# Nanobody design against a Bacillales N-acetyltransferase domain-containing protein

Target sequence: MITNQQLVINNLEEKLKVFTHAVSGELTKEEDFIIANTDIPTDTFNVVLPKSPNIKNAGKIRHGIDNFSHKKYPFSIWIDAQYLTEDWTKLMQEYDLEEAERNVMMKLENTLNVGQRISDQLIITNVKNNEELLKYIDVFMSLFEGTPEKDALESYFNKFSQVKLGSEVQMFIGCIDEMPVTTGLLIESKDSYGIYDVMTKETFRGKGIGSEMFQFLLNQTTDKQKPVVLQASDDGKNIYKRFGFMDVGEMVVFE

Starting nanobody, numbered sequentially along the chain: QVQLQESGGGLVQPGGSLRLSCAASGDVPYFKAVGWYRQAPGHQRELVAVKIGKGLEIYTESVKGRFTISRDNARKMVYLQMNSLKPEDTAVYYCNALTYSPFLADPRSGTYWGQGTQVTVSS

The predicted pose of the binder on its target:
């Protein structure tokens, strides 16, 4: 029986697998952890994902983390709060990692009763070609305007190959008057759909556009019986409760 | 909505020191990166210092060794300690924060700017 937390973690594993492949990165998978290494100096996509409360492959996990440290590349550990055991906390102390985020894992049981989107101003399309991918990237990168992280993320997207993304990944752009203003990302794993990267350009925030994209993503699930999962900040979780999402766990981020 | 407010600017003699503060208010759970930028009259806004995550700090070359960025995550504060000030440091200084987390669905992620605080270095 797959737990609610495993629905979230397994969907995140699928995202890491597909997106690390899309940038020709290296995915290391063991029973007790996964490491995604993009070979780019950003902790946004260099991730350790524990899969067990106990470390069984200590030499392999240290080797993987040391690959980041040798290049002085930032990385993060995303861990189910239930896995915060002595094994993992000692490892985090060894690498001088500190808690940076504490996020809510949330689940919607199915999409049978999701209402229809009514607005006709926001036109949402699937990313199917390079032109549409550039629009998706434009919205994504707008979040980093004026920061040095933009250069590292440009390196990531320059390596990004949309042809390596499988059918389980659906990327969406939303436009107003043909201007790209919002993104959404829907990922299907075996037992759940996952929602990521509902992002809106600064000048268009606070106008309900993110909620319209979110509702659209819920309507794009083909298996209406399959649950949808996501992560939210504690202050952002009420947005999703209005759609019927419920708290199912906690994900902690160390950096 | 996130609001950033700078303080601590003013007039100082060459060789002096100032400490800029930036207070964040609103519903901000996490700063992925925080920074200080400056703009002198007739020039474009330029990076001064940025702190990414726990320990990565980047400074423009002209301020290395003189300026130090720091943050207090519990109080949502960002600081810039400016020592050995030069007339060339005269500018409006802007606080900047990036709120982003890569595996969340949160539509409120983005970059936020303060209103600016004037720093004037002159005899």
């Amino acid at each position: 029986m797959i737990t609610n937390q495993q629905l979230v973690i397994n969907n995140l594993e699928e995202k890491l697998k597909v997106f690390t492949h899309a940038v020709s990165g290296e995915l290391t998978k063991e029973e007790d952890f996964i490491i995604a290494n993009t070979d780019i100096p950003t902790d946004t996509f260099n991730v350790v994902l524990p899969k067990s409360p106990n470390i069984k492959n200590a030499g392999k996990i240290r080797h993987g983390i040391d690959n980041f440290s040798h290049k002085k590349y930032p990385f993060s550990i995303w861990i189910d709060a239930q896995y915060l055991t002595e094994d993992w906390t000692k490892l985090m102390q060894e690498y001088d990692l500190e808690e940076a985020e504490r996020n809510v894992m949330m689940k919607l049981e199915n999409t049978l009763n999701v209402g229809q989107r009514i607005s006709d101003q926001l036109i949402i399309t699937n990313v199917k070609n390079n032109e549409e991918l550039l629009k998706y990237i434009d919205v994504f990168m707008s979040l980093f305007e004026g920061t040095p992280e933009k250069d590292a993320l440009e390196s990531y997207f320059n390596k990004f190959s949309q042809v390596k993304l499988g059918s389980e990944v659906q990327m969406f752009i939303g436009c107003i008057d043909e201007m790209p203003v919002t993104t959404g990302l829907l990922i299907e794993s075996k037992d759940s759909y996952g929602i990521y990267d509902v992002m809106t350009k600064e000048t268009f925030r606070g106008k309900g556009i993110g909620s319209e994209m979110f509702q659209f993503l819920l309507n794009q699930t083909t298996d209406k019986q399959k649950p949808v999962v996501l992560q939210a900040s504690d202050d952002g979780k009420n947005i999703y409760k209005r759609f019927g999402f419920m708290d199912v766990g906690e994900m902690v981020v160390f950096e | 909505q996130v609001q950033l407010q700078e303080s601590g600017g003013g007039l100082v003699q060459p060789g002096g020191s100032l400490r800029l503060s930036c207070a964040a208010s609103g519903d901000v759970p996490y700063f992925k990166a925080v920074g200080w930028y400056r703009q002198a009259p007739g020039h474009q806004r330029e990076l001064v210092a940025v702190k990414i995550g726990k320990g990565l700090e980047i400074y423009t070359e002209s301020v290395k060794g003189r300026f130090t960025i720091s943050r207090d995550n519990a109080r949502k504060m960002v600081y810039l300690q400016m020592n050995s000030l030069k007339p060339e440091d005269t500018a409006v200084y802007y606080c900047n924060a990036l709120t982003y987390s890569p595996f969340l669905a949160d539509p409120r992620s983005g970059t936020y700017w303060g209103q600016g605080t004037q720093v004037t270095v002159s005899s």

All structures and binding outcomes here are computed predictions, and none has been measured.

## V50I and T111L

What happens when the binder takes V50I in CDR2 and T111L in CDR3? This design is expected to bind about as well as the start, which remains the baseline. I50 keeps valine's contact with target P148 and adds T147. T111 only grazes the target, whereas L111 hydrogen-bonds to target R205 through its backbone. These gains seem too peripheral to matter.

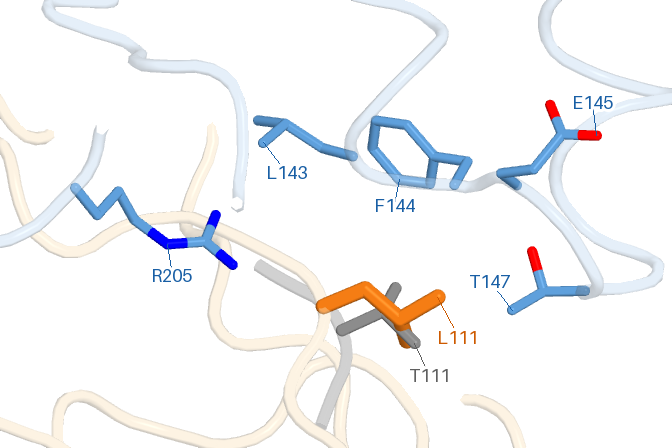
T111L beside target L143, F144, E145, T147 and R205, with the old side chain gray, the new one orange and target residues blue. Only one of the repeated predictions is pictured each time, with dashes for its possible hydrogen bonds; the discussion ignores those that don't recur across predictions.

## G55L and L98F

How does the binder fare with G55L in CDR2 and L98F in CDR3? It is expected to be a stronger binder, and becomes the baseline. Glycine makes no lasting contact, but L55 rests against target K72. Binder L98 lies against target F144 and E149, and F98 against F144 and T147. Binder K32 also gains a salt bridge to target E255. Extra nonpolar contact may explain the gain, though neither mutation is tested alone.

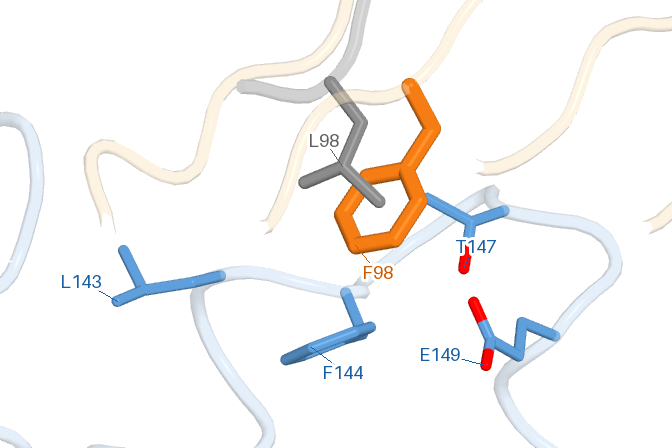
L98F with target L143, F144, T147 and E149.

## L56R

What does L56R do in CDR2? Predicted binding is essentially unchanged, so the baseline stays. Leucine touches target P74, and the longer arginine reaches P41 too, but its charge finds no partner. Binder Y37 meanwhile loses a hydrogen bond to the backbone of target G146.

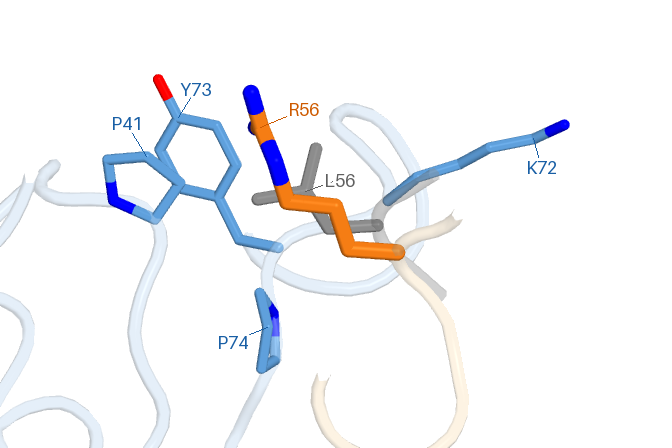
L56R near target P41, K72, Y73 and P74.

## L104I and D106E

Do L104I and D106E, both in CDR3, change the picture? The pair is expected to give a stronger binder and joins the baseline. Like leucine, I104 touches target N103 and Q231 and forms a backbone hydrogen bond with D197, though it gives up A232. Either acid at binder position 106 only brushes the target. Binder Y30 and A33 gain contacts with target E98 and P148, respectively, while other contacts disappear. The contacts offer no clear explanation, and neither mutation can be credited alone.

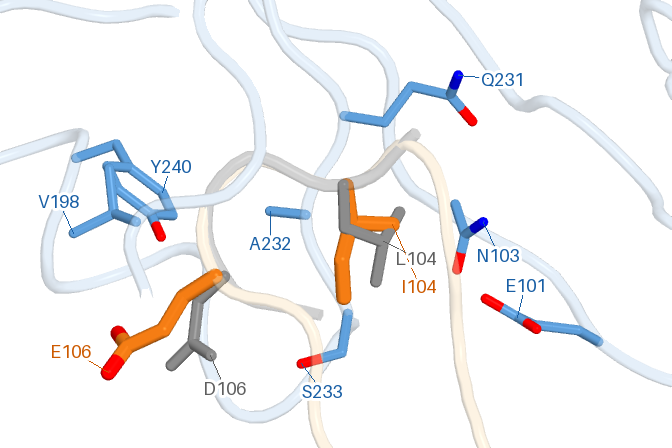
L104I and D106E among target N103, V198, Q231, A232 and Y240.

## Y30N and V50K

What follows from Y30N in CDR1 with V50K in CDR2? A weaker binder is expected, and the baseline is kept. Binder Y30 lies across target E98, A100 and E255 and hydrogen-bonds to the E255 backbone; the smaller asparagine retains only A100. K50 keeps valine's contact with target P148, hydrogen-bonds to its backbone and forms a salt bridge with D151. Losing the ring may outweigh these gains, although the lysine could carry its own cost.

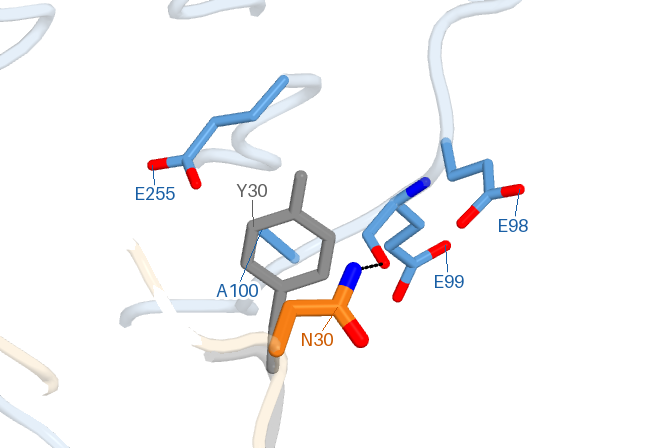
Y30N beside target E98, E99, A100 and E255.

## K54D and F103Y

Where do K54D in CDR2 and F103Y in CDR3 lead? This design is expected to be a weaker binder than the baseline and is set aside. Binder K54 forms a salt bridge with target E98, whereas D54 puts a negative charge near that acid. Y103 keeps most of phenylalanine's contacts, including target L12, V47 and W78, loses Y196 and hydrogen-bonds to the T44 backbone. Charge repulsion is a plausible cause, but it is not isolated.

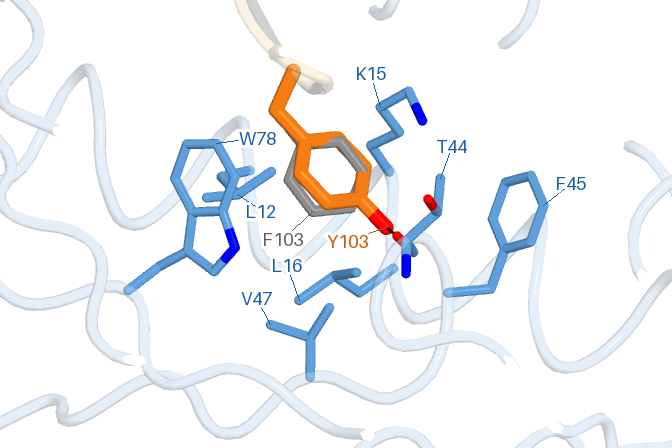
F103Y among target L12, K15, L16, T44, V47 and W78.

## Y30P

What is the effect of Y30P in CDR1? The result is expected to be a far weaker binder, so the baseline stands. Proline touches only target A100, giving up tyrosine's contacts with E98 and E255. Over in CDR3, binder I104 loses its backbone hydrogen bond with target D197. Proline covers less surface and restricts the backbone, so it may both strip local contacts and shift how the nanobody sits.

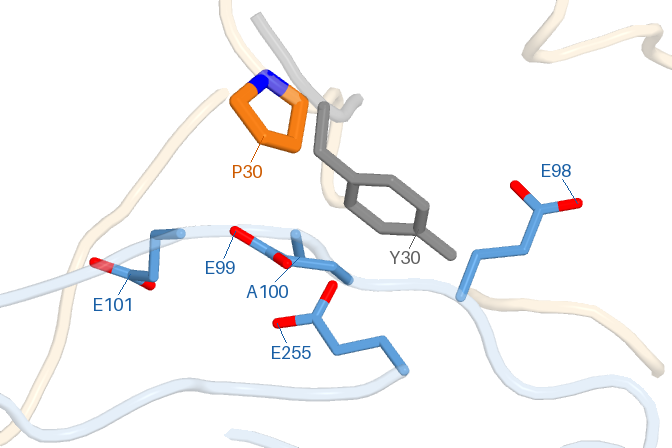
Y30P with target E98, A100, E101 and E255.

## K54Y and A105R

How does K54Y in CDR2 combine with A105R in CDR3? The combination is expected to be a much weaker binder and is dropped. The prediction cannot place it reliably on the target, so its contacts are unknown. In the baseline, binder K54 pairs with target E98, while A105 nestles against target L230 and Y240 and makes backbone hydrogen bonds with D197, V198 and Q231. Arginine may be too bulky there, and tyrosine cannot form the salt bridge; either could contribute.

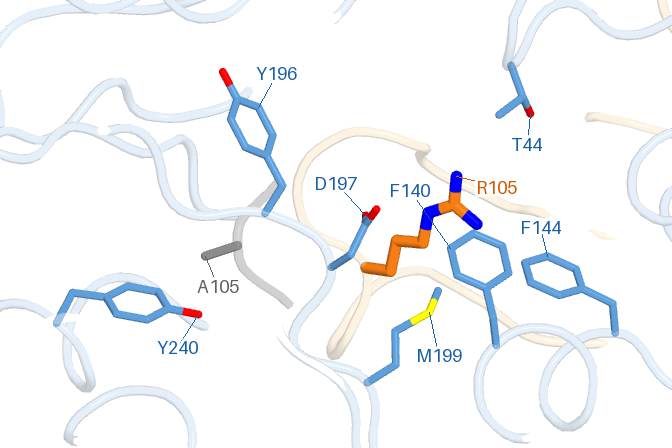
A105R laid onto the baseline's pose, with target F144, Y196, D197, M199 and Y240.

## L56H and P102T

What comes of L56H in CDR2 and P102T in CDR3? The design is expected to be neither a stronger nor a weaker binder, and the baseline is unchanged. L56 only skims the target in this baseline, while histidine contacts target P41 and P74 and hydrogen-bonds to the K72 backbone. T102 keeps proline's contact with target T44 but loses W78. The gains and losses may cancel.

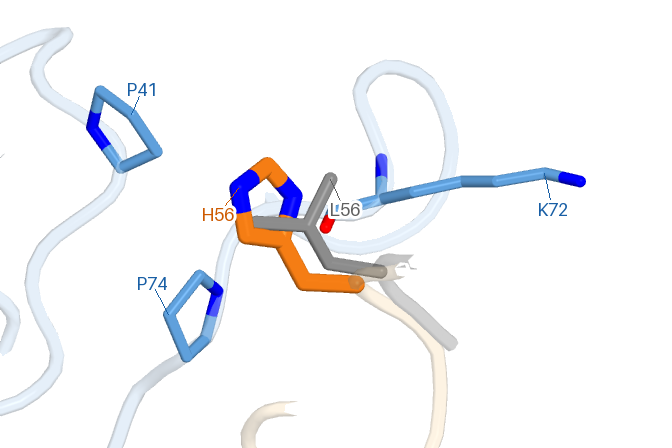
L56H near target P41, K72 and P74.

## Y30H and Y100L

How does the binder respond to Y30H in CDR1 and Y100L in CDR3? It is expected to be a weaker binder, so neither mutation is kept. H30 preserves tyrosine's contacts with target E98, A100 and E255 and still hydrogen-bonds to E255. L100 stays against target T44 and F144 but no longer reaches M199, and binder I104 loses its backbone bond with target D197. This hints at a cost in CDR3, without clearing the histidine.

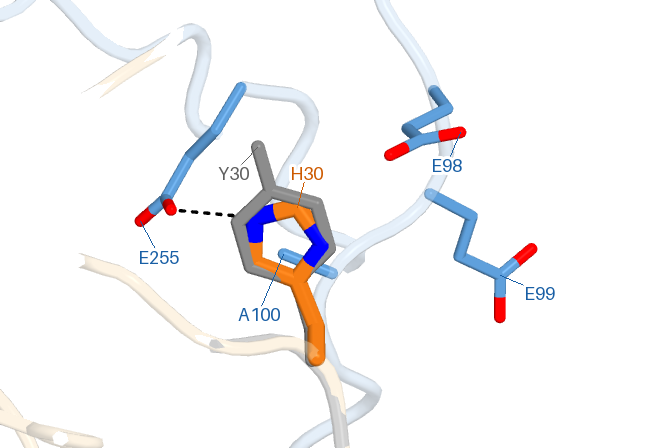
Y30H beside target E98, E99, A100 and E255.

## K32F and L55K

What about K32F in CDR1 together with L55K in CDR2? A far weaker binder is expected, and the baseline holds. Binder K32 forms salt bridges with target D43 and E255; phenylalanine lies against D43 and E149 but cannot balance their charge. Binder L55 rests on target S69 and K72, which K55 hardly reaches, perhaps repelled by the target's lysine. Both mutations plausibly suit their surroundings less well.

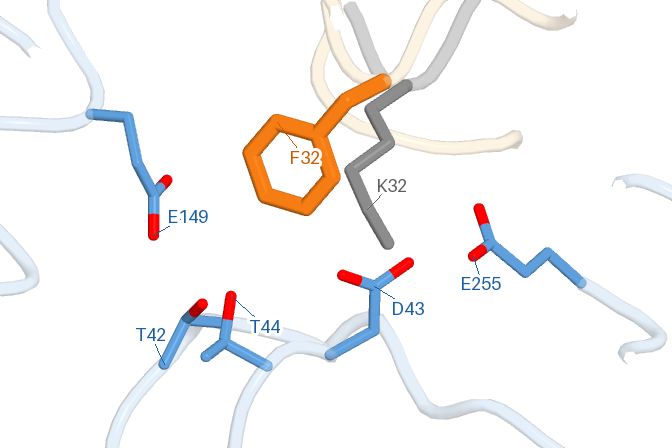
K32F among target D43, T44, E149 and E255.

## I104A and R108M

What do I104A and R108M do to CDR3? Together they are expected to make a weaker binder and are not carried forward. A104 keeps the backbone bond with target D197 but loses isoleucine's contacts with target N103 and Q231. Binder R108 only grazes target S233 and D235, and methionine makes no lasting contact. Lost packing at 104 seems the likelier cause, though removing a positive charge near D235 may also count.

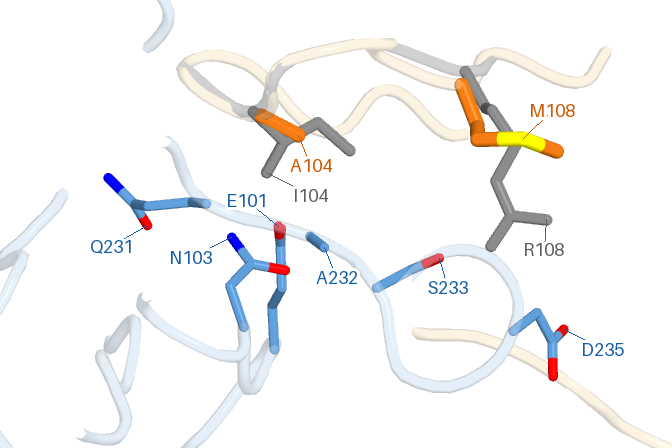
I104A and R108M with target N103, Q231, S233 and D235.

## Y100F and A105P

How do Y100F and A105P play out in CDR3? This design is expected to be a weaker binder, leaving the baseline in place. F100 keeps target T44 and F144 but loses M199. P105 touches more nonpolar surface than alanine, adding target I195, V198 and F214, yet its backbone bonds with D197 and Q231 vanish, as does binder I104's with D197. Proline has no backbone NH to donate, so it may disrupt this pairing, though the missing tyrosine hydroxyl could also matter.

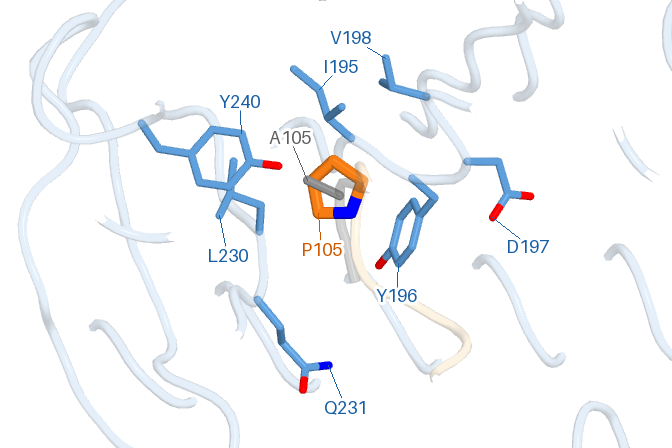
A105P among target I195, D197, V198, L230, Q231 and Y240.

## Y30W

What difference does Y30W make in CDR1? Binding is expected to stay about level, and the baseline keeps its tyrosine. Tryptophan covers the same target residues, E98, A100 and E255, and also hydrogen-bonds to E255. Given the outcomes with asparagine and proline, a broad ring appears useful here, but extra size brings no evident gain.

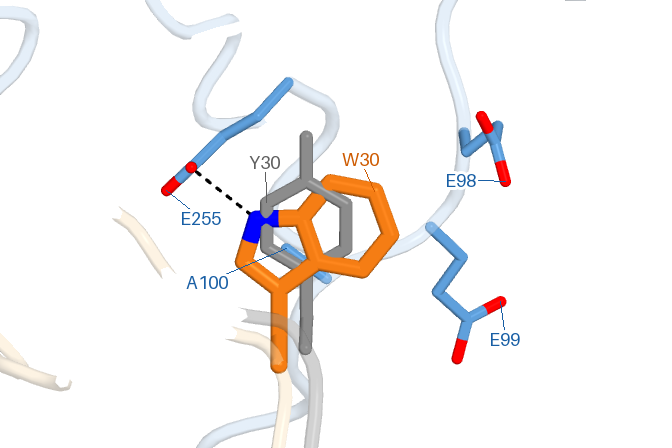
Y30W beside target E98, E99, A100 and E255.

## F103N

What does F103N bring to CDR3? It is expected to yield a stronger binder and becomes the baseline. Phenylalanine sits among target L12, K15, L16, V47, W78 and Y196. Asparagine gives up most of that packing but still touches W78 and hydrogen-bonds to K15 and the T44 backbone. Binder I104 now contacts target W78, while binder P102 no longer does. Although the site looks largely hydrophobic, a compact amide may suit its polar groups better.

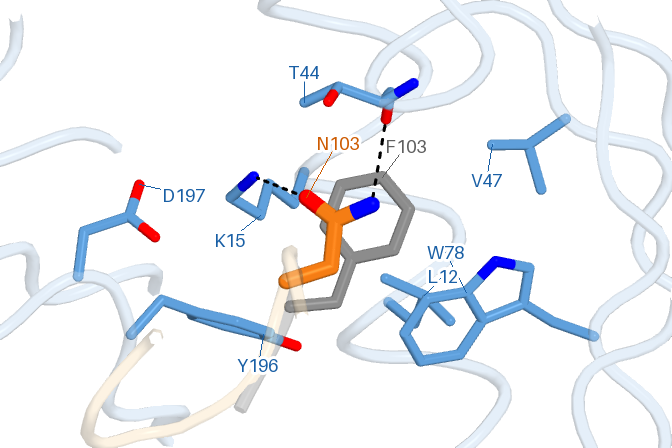
F103N among target L12, K15, T44, V47, W78 and Y196.

## The resulting design

The best design overall carries G55L, L98F, F103N, L104I and D106E. It is expected to be a far stronger binder than the start, and its interface is predicted with confidence.

Final sequence: QVQLQESGGGLVQPGGSLRLSCAASGDVPYFKAVGWYRQAPGHQRELVAVKIGKLLEIYTESVKGRFTISRDNARKMVYLQMNSLKPEDTAVYYCNAFTYSPNIAEPRSGTYWGQGTQVTVSS

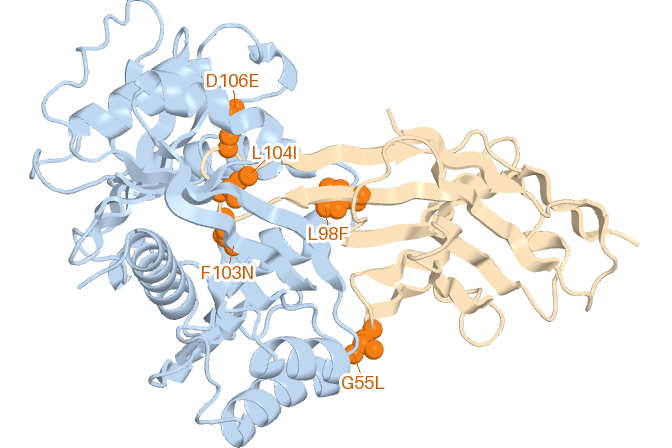
The whole final complex, with the target pale blue, the binder pale orange and the side chains that differ from the start as orange spheres.

## What this target wants from a binder

The predictions favor a CDR3 whose backbone at 104 and 105 pairs with target D197, V198 and Q231. They lean toward isoleucine at binder position 104 and a small alanine at 105. At binder position 103, asparagine is preferred to phenylalanine, apparently for its hydrogen bonds with target K15 and T44. Binder F98 and Y100 supply aromatic contact with target F144.

In CDR1 and CDR2, the predictions favor tyrosine or tryptophan at 30, lying over target E98, A100 and E255. They also favor lysines at binder positions 32 and 54, facing the target acids D43, E255 and E98, and leucine at 55, against target S69 and K72. Binder positions 56 and 111 appear tolerant.

The clearest thing to avoid is proline at binder position 30. Evidence from paired mutations also argues against proline or arginine at 105, alanine at 104, replacing Y100, removing either lysine, and putting an acid at 54 or a lysine at 55.